A tryptophan on one of the target's helices is the most distinctive residue of this site, which otherwise mixes small, hydrophobic and charged side chains. The target is a Sel1 repeat family protein from Acidithiobacillus, possibly a single domain of it, and the binder is a nanobody. Every structure and binding effect here comes from calculation, not experiment.

Target: MSSNLITKYSDTEIRGLLYQARKGDATALATLERRARAGHVNAQRYLGVYWFRTKEPERAVACWCAAFPHGCRWSRYYYGKALYLGRGIAQNRFWALRQWRLLSGHPSSVGRLARHALYLYATEITD

Starting nanobody: QVQLQESGGGLVQPGGSLRLSCAASGTLSSIYLMGWYRQAPGKERELVASITKGGRADYAESVEGRFTISRDNVKNTLYLQMNSLKPEDTAMYYCRDMFTGSWGQGTQVTVSS

Structure prediction before any mutation:
């Protein structure tokens, strides 16, 4: 059966739903929510982006928490950032750094972002 | 939809303890991040503690060390153990499924001599 990649719905299609939802299309938002609830990992990732950009950071974090255990590296990165900033979840900078460390060995763009975050923010912890 | 029912609030003296419970029913697919919030009179509702499906807990600074959030996945119940209570902890306490945005009805905690 399929891996953590949701082959039925392309990333392009889900980004299109996000775009329409941000323009106020209630049907697009409802579709995105339904797919996220059904377990489609890319829908969970982008629904998280939706809630974050509409000032619902607690709901954004919950979406990313649903997605990252199924291999969504971007959701883990965003979860780490939320922990570091204390947005949508109580601040926990050490746990944030741990999330980015888990990504840091990966050769992808999100792995590079995690390595850069570790470089910038781990050095800010003086204790 | 997930339905949430809090219980365990009451009147307690400073220094005392209470344990709040939140029974969740309905679709379980929405239990990825659960939280306890509180709202004191005249203030905005604030996140006090959250817990992931895997059991990772995070706390507001004002309650860290005094409150413990936990979950029982068999009973589908969220708990908040509140120790060393202070008058400042007086509030209506709500549980929330943070994925769906669903709220419970709340349970009153009053810390007064």
């Amino acid at each position: 059966m399929s891996s953590n990649l949701i082959t039925k719905y392309s990333d392009t299609e889900i980004r299109g739903l996000l775009y329409q939802a941000r323009k106020g299309d209630a049907t697009a938002l409802a579709t995105l929510e339904r797919r996220a609830r059904a377990g489609h990992v890319n829908a969970q990732r982008y629904l998280g982006v939706y809630w974050f950009r509409t000032k619902e950071p607690e709901r954004a974090v919950a979406c990313w928490c649903a997605a990252f255990p199924h291999g969504c590296r971007w959701s883990r990165y965003y979860y780490g950032k939320a922990l570091y900033l204390g947005r949508g979840i109580a601040q926990n900078r050490f746990w944030a750094l741990r999330q980015w460390r888990l990504l840091s060995g990966h050769p992808s763009s999100v792995g590079r972002l995690a390595r850069h975050a570790l470089y910038l923010y781990a050095t800010e912890i003086t204790d | 939809q997930v339905q949430l029912q809090e219980s365990g609030g009451g009147l307690v003296q400073p220094g005392g303890s209470l344990r709040l419970s939140c029974a969740a029913s309905g679709t379980l697919s929405s239990i990825y991040l659960m939280g306890w919030y509180r709202q004191a009179p005249g203030k905005e509702r604030e996140l006090v503690a959250s817990i992931t499906k895997g059991g990772r807990a995070d706390y507001a600074e004002s309650v860290e060390g005094r409150f413990t959030i936990s979950r029982d996945n068999v009973k589908n119940t969220l708990y908040l153990q509140m120790n060393s209570l202070k008058p400042e902890d007086t509030a209506m306490y709500y549980c929330r499924d943070m994925f769906t945005g669903s709220w419970g009805q709340g349970t009153q905690v009053t810390v007064s001599s």

Numbering runs sequentially along each chain, without an antibody scheme. The tryptophan is target W95, and the binder's R56 in CDR2 rests against it. In CDR3, F99 lies against target A36, R37, A62, C63 and A66. In CDR1, Y32 meets target A66, and L33 meets target V61 and A62. Each round changes the template, meaning the best design so far, and is compared with it.

## Round 1: F99Y

The complex between the target and the F99Y variant is predicted to be far weaker than with the template. Besides its ring contacts, F99 makes a backbone hydrogen bond to target R59, whereas the tyrosine variant cannot be placed reliably. The added hydroxyl may be hard to accommodate among the target's alanines and cysteine.

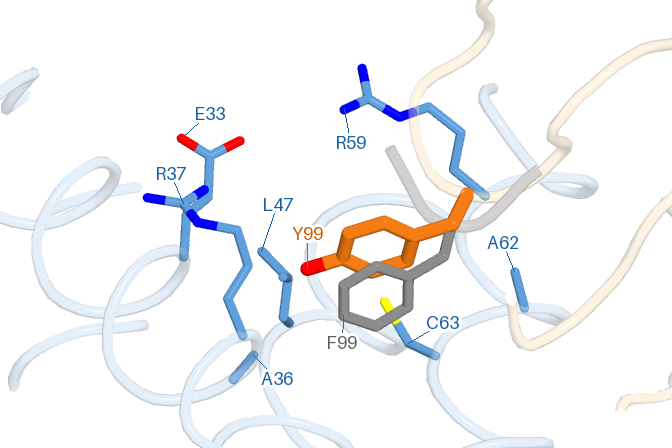
F99Y near target A36, R37, A62 and C63, with the old side chain gray, the new one orange and target residues blue. Each close-up shows one of several predicted models, with close polar atoms joined by dashes; a bond that most other predictions lack is treated as absent in the text.

## Round 2: F99I

For predicted binding, F99I is very harmful, and no dependable pose emerges. Isoleucine is hydrophobic but shorter and branched near the backbone, so it probably cannot cover the helical patch as a flat ring does.

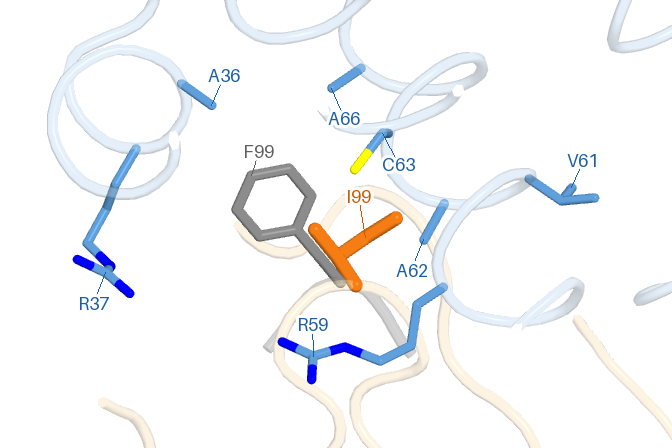
F99I laid onto the earlier pose, near target A36, R37, A62 and C63.

## Round 3: R56T and M98Q

This round evaluates R56T with M98Q, and the result is a much looser predicted binder. In the template, R56 lies on target W95 and CDR3's M98 on target E58. The variant shortens the first and makes the second more polar. Its placement is uncertain, and the two effects cannot be separated here.

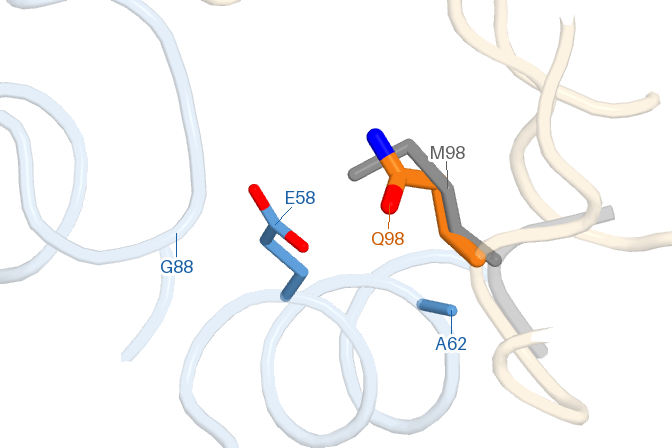
M98Q with target E58, A62 and G88.

## Round 4: Y59H and F99R

The complex with Y59H and F99R is modelled as far weaker, with no trustworthy pose. Binder Y59, in CDR2, only grazes target A90. F99R puts a positive charge near target R37 and R59, making it the likelier cause, though it is not tested alone.

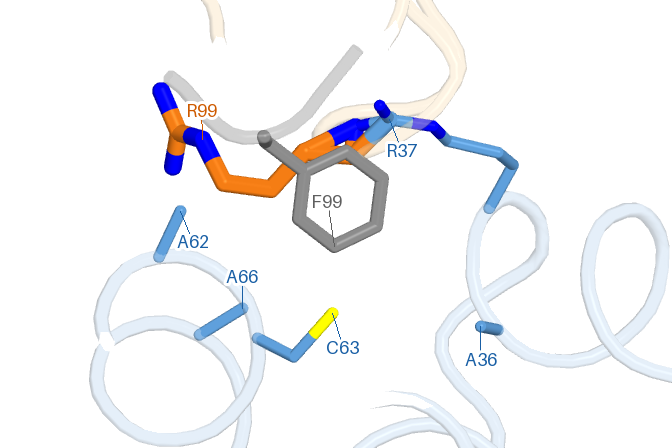
F99R with target A36, R37, A62, C63 and A66.

## Round 5: S29A and M98A

For predicted binding, S29A with M98A is beneficial. Position 29, in CDR1, has no lasting target contact either way, and A98 still touches target E58. The binder's framework L47 gains contact with target A90, while its D58 loses contact with target I89. A smaller residue at 98 may let the binder settle differently, but neither change can take sole credit. Both enter the template.

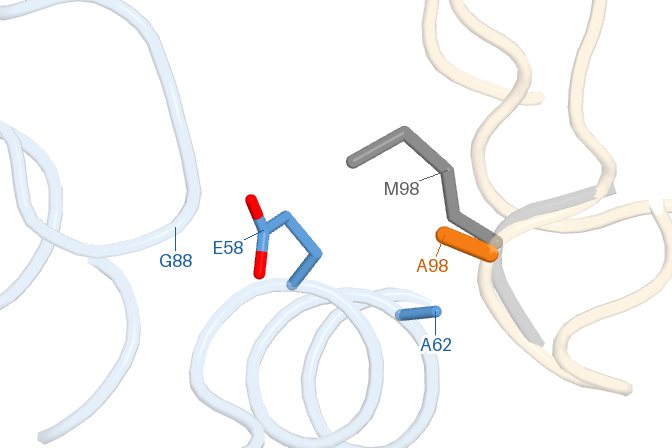
M98A with target E58, A62 and G88.

## Round 6: Y32F

Y32F is under evaluation, and it gives a looser predicted binder than the template. The CDR1 ring loses its hydroxyl but sits against target A66 as before, so the contacts do not explain the decline. Y32 stays.

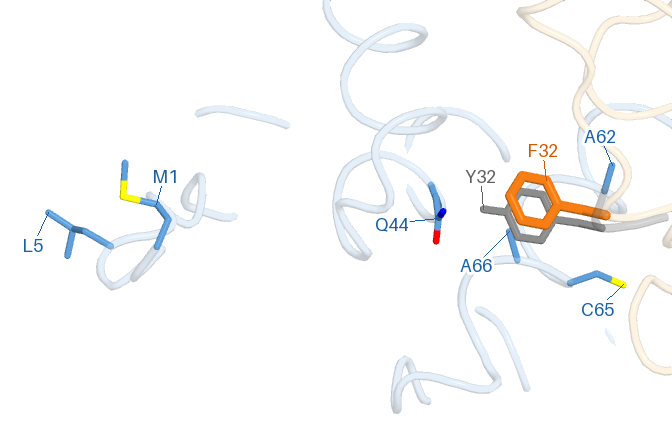
Y32F with target Q44, A62, C65 and A66.

## Round 7: Y32G and T100K

The variant carrying Y32G and T100K is expected to form a far weaker complex, and its pose is unresolved. Glycine removes the side chain that meets target A66 and may loosen CDR1. Lysine adds positive charge in CDR3, where the T100 backbone hydrogen-bonds to target R59. Either could be responsible.

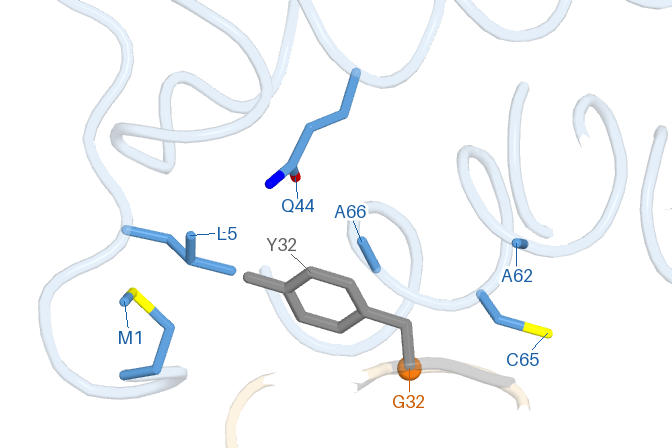
Y32G laid onto the earlier pose, near target A62, C65 and A66.

## Round 8: S50L and D58F

For computed binding, S50L with D58F is strongly detrimental. In CDR2, L50 leans on target I89, which serine only brushed. F58 reaches target L83 and I89 but gives up the aspartate's hydrogen bond to target N92. Binder T100 gains contact with target R37, while binder L47 loses both target I89 and A90. The bulkier pair may crowd the framework off this target loop, so added hydrophobic contact need not help.

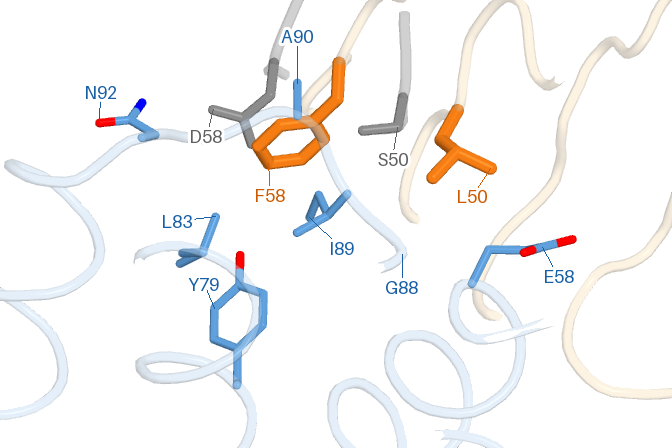
S50L and D58F with target L83, I89, A90 and N92.

## Round 9: R56T

Here R56T is evaluated alone, and the binder is predicted to be much looser, with no reliable placement. Threonine probably lacks the reach and the positive charge that suit the aromatic face of target W95. This change could by itself account for round 3, leaving the effect of M98Q unknown.

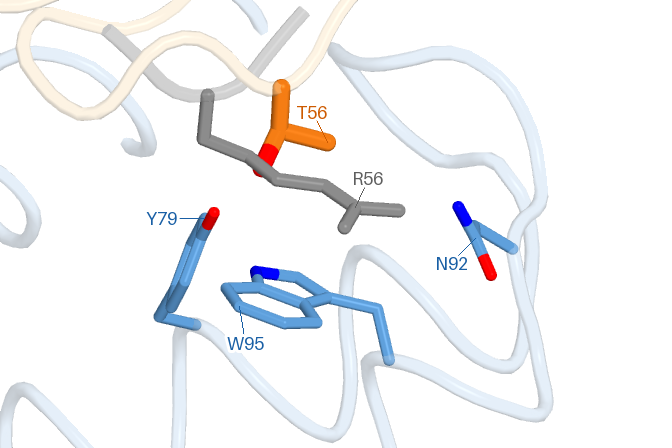
R56T with target Y79, N92 and W95.

## Round 10: Y59R and A98P

The complex with Y59R and A98P is computed to be far weaker and has no settled geometry. Arginine brings a charge to a position that only skims target A90. Proline replaces the alanine against target E58 and could distort the CDR3 backbone just before its hydrogen bonds to target R59. The pairing leaves the cause open.

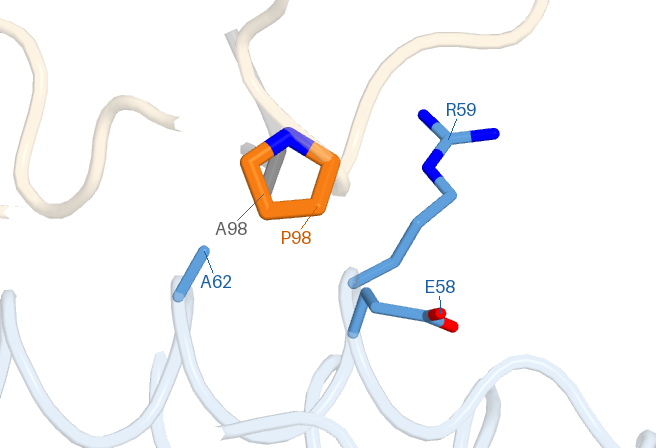
A98P laid onto the earlier pose, near target E58, R59 and A62.

## Round 11: L33F and K53V

For predicted binding, L33F with K53V is very damaging, and the binder finds no convincing position. K53, in CDR2, has no persistent target contact, while L33 fits against target V61 and A62. A ring may be too bulky there, although an indirect effect of K53V remains possible.

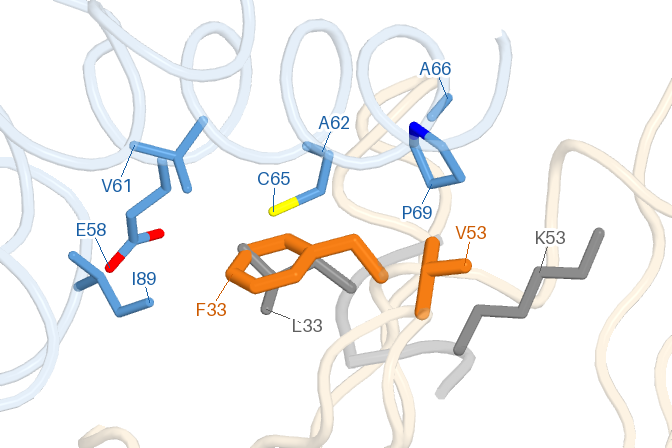
L33F and K53V with target E58, V61, A62 and C65.

## Round 12: D58N

The change evaluated is D58N, and it yields a tighter predicted binder. D58 hydrogen-bonds to target N92, whereas N58 bonds to the backbone of target A90 and rests on target I89. The neutral amide can donate as well as accept hydrogen bonds, and is probably easier to bury beside isoleucine than a carboxylate. N58 joins the template.

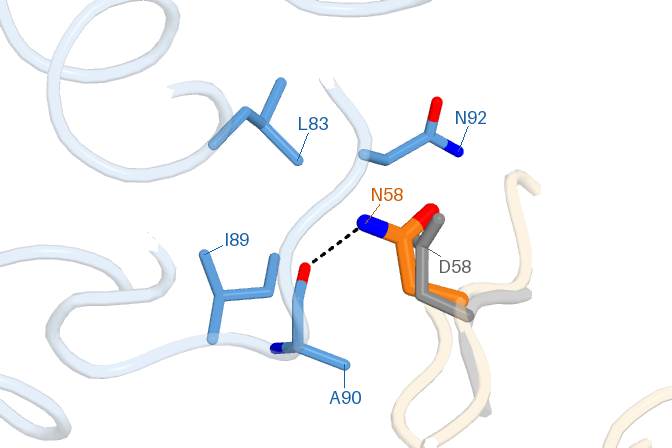
D58N with target L83, I89, A90 and N92.

## Round 13: F99Y

On the updated template, the F99Y complex is predicted to be weaker. This time there is a pose to read. Y99 keeps the backbone bond to target R59 and the contacts with target A62 and C63, but loses target A36 and R37. The binder's framework Y37 also leaves target E58, and N58 loses its bond to target A90. The hydroxyl seems to displace the ring and shift the wider interface. F99 stays.

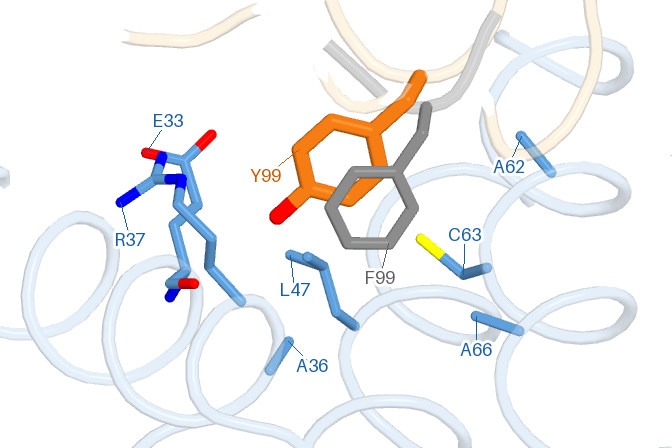
F99Y with target A36, R37, A62 and C63.

## Round 14: L33R and A98M

For modelled binding, L33R with A98M is highly unfavorable, leaving no credible pose. Arginine brings a long, charged side chain to hydrophobic target V61 and A62, and methionine restores bulk beside target E58. The starting design accommodates M98, so suspicion falls mainly on L33R.

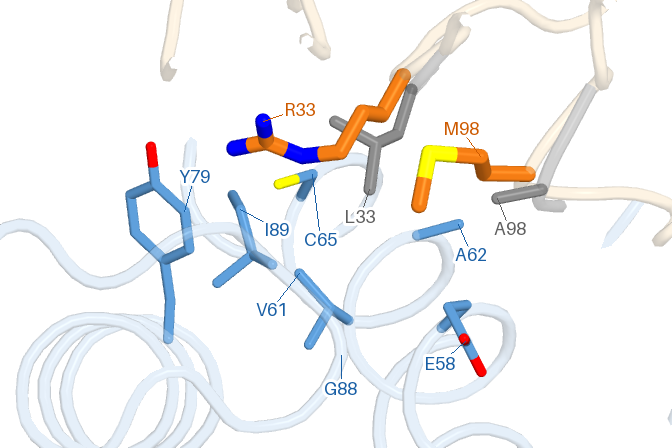
L33R and A98M laid onto the earlier pose, near target E58, V61 and A62.

## Round 15: L33I and F99D

L33I and F99D are evaluated together, giving a far looser predicted binder with an uncertain pose. Isoleucine alters the shape facing target V61 and A62. Aspartate replaces the ring on target A36, A62 and C63 with a short, charged group, and nearby target R37 apparently does not compensate. Beside so drastic a change, L33I cannot be judged.

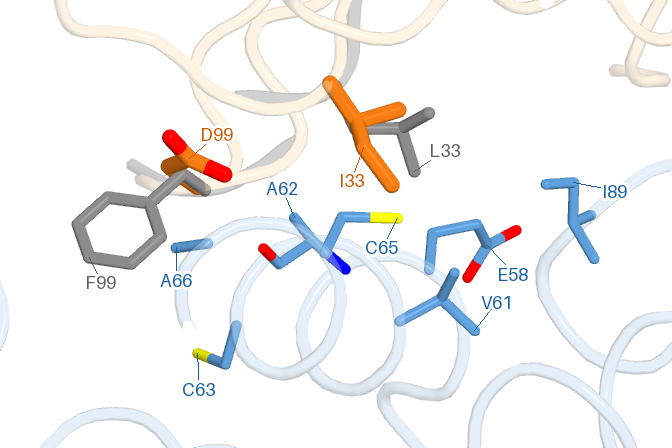
L33I and F99D laid onto the earlier pose, near target V61, A62 and C63.

## Round 16: Y32P and R56K

The complex with Y32P and R56K is predicted to be tighter than with the template. P32 keeps the contact with target A66 and adds target C65, while K56 stays on target W95. Binder L47 loses target A90. Proline may steady CDR1 close to the helix, and lysine preserves a long, positive side chain, but their contributions are not separated. Both pass into the template.

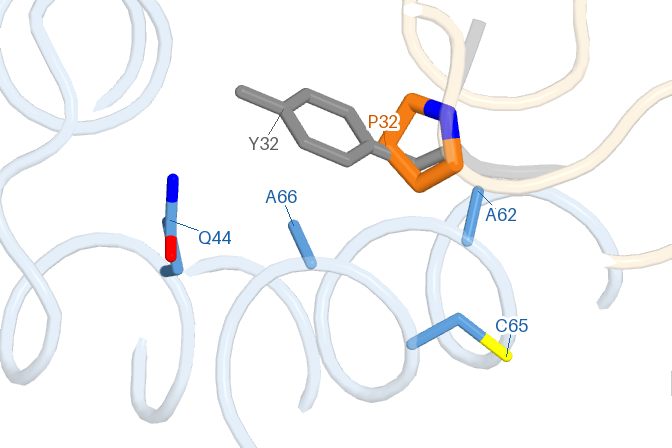
Y32P with target Q44, A62, C65 and A66.

## Round 17: F99V

For predicted binding, F99V is severely harmful, and the variant has no dependable placement. Like isoleucine, valine is probably too short to span the surface from target A36 and R37 to A62 and C63. The template keeps F99.

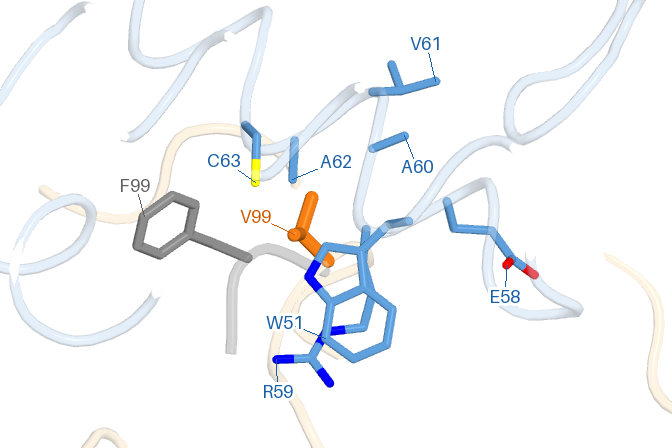
F99V laid onto the earlier pose, near target R59, V61, A62 and C63.

## The resulting design

The best design comes from round 16 and carries S29A, Y32P, R56K, D58N and M98A. It is predicted to bind far better than the starting nanobody, and its interface is modelled with confidence.

Final nanobody: QVQLQESGGGLVQPGGSLRLSCAASGTLASIPLMGWYRQAPGKERELVASITKGGKANYAESVEGRFTISRDNVKNTLYLQMNSLKPEDTAMYYCRDAFTGSWGQGTQVTVSS

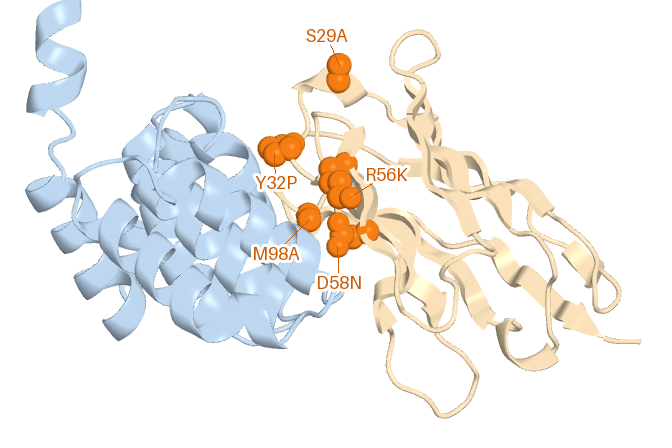
The whole final complex, with the target pale blue, the binder pale orange and side chains that differ from the start as orange spheres.

## What this target wants

The predictions favor phenylalanine at binder position 99, against target A36, R37, A62 and C63. Tyrosine, isoleucine and valine each fare worse there, as do the pairs containing arginine or aspartate. The backbones of F99 and T100 hydrogen-bond to target R59. In the final model, binder R96 forms salt bridges with target E56 and E58 despite the like charge of target R59 nearby, though no round tests it.

In CDR2, they favor a long, positive side chain at 56 for target W95 and asparagine at 58 for the loop at target I89 and A90. In CDR1, they favor leucine at 33 on target V61 and A62, although its replacements are only tested in pairs. Proline at 32 and alanine at 98 also suit the modelled site, each with the caveat that it arrives alongside another change.

The predictions argue against threonine at 56, phenylalanine at 32 and combined hydrophobic bulk at 50 and 58. They favor leaving room for the binder's framework Y37 and L47 to rest on target E58 and I89.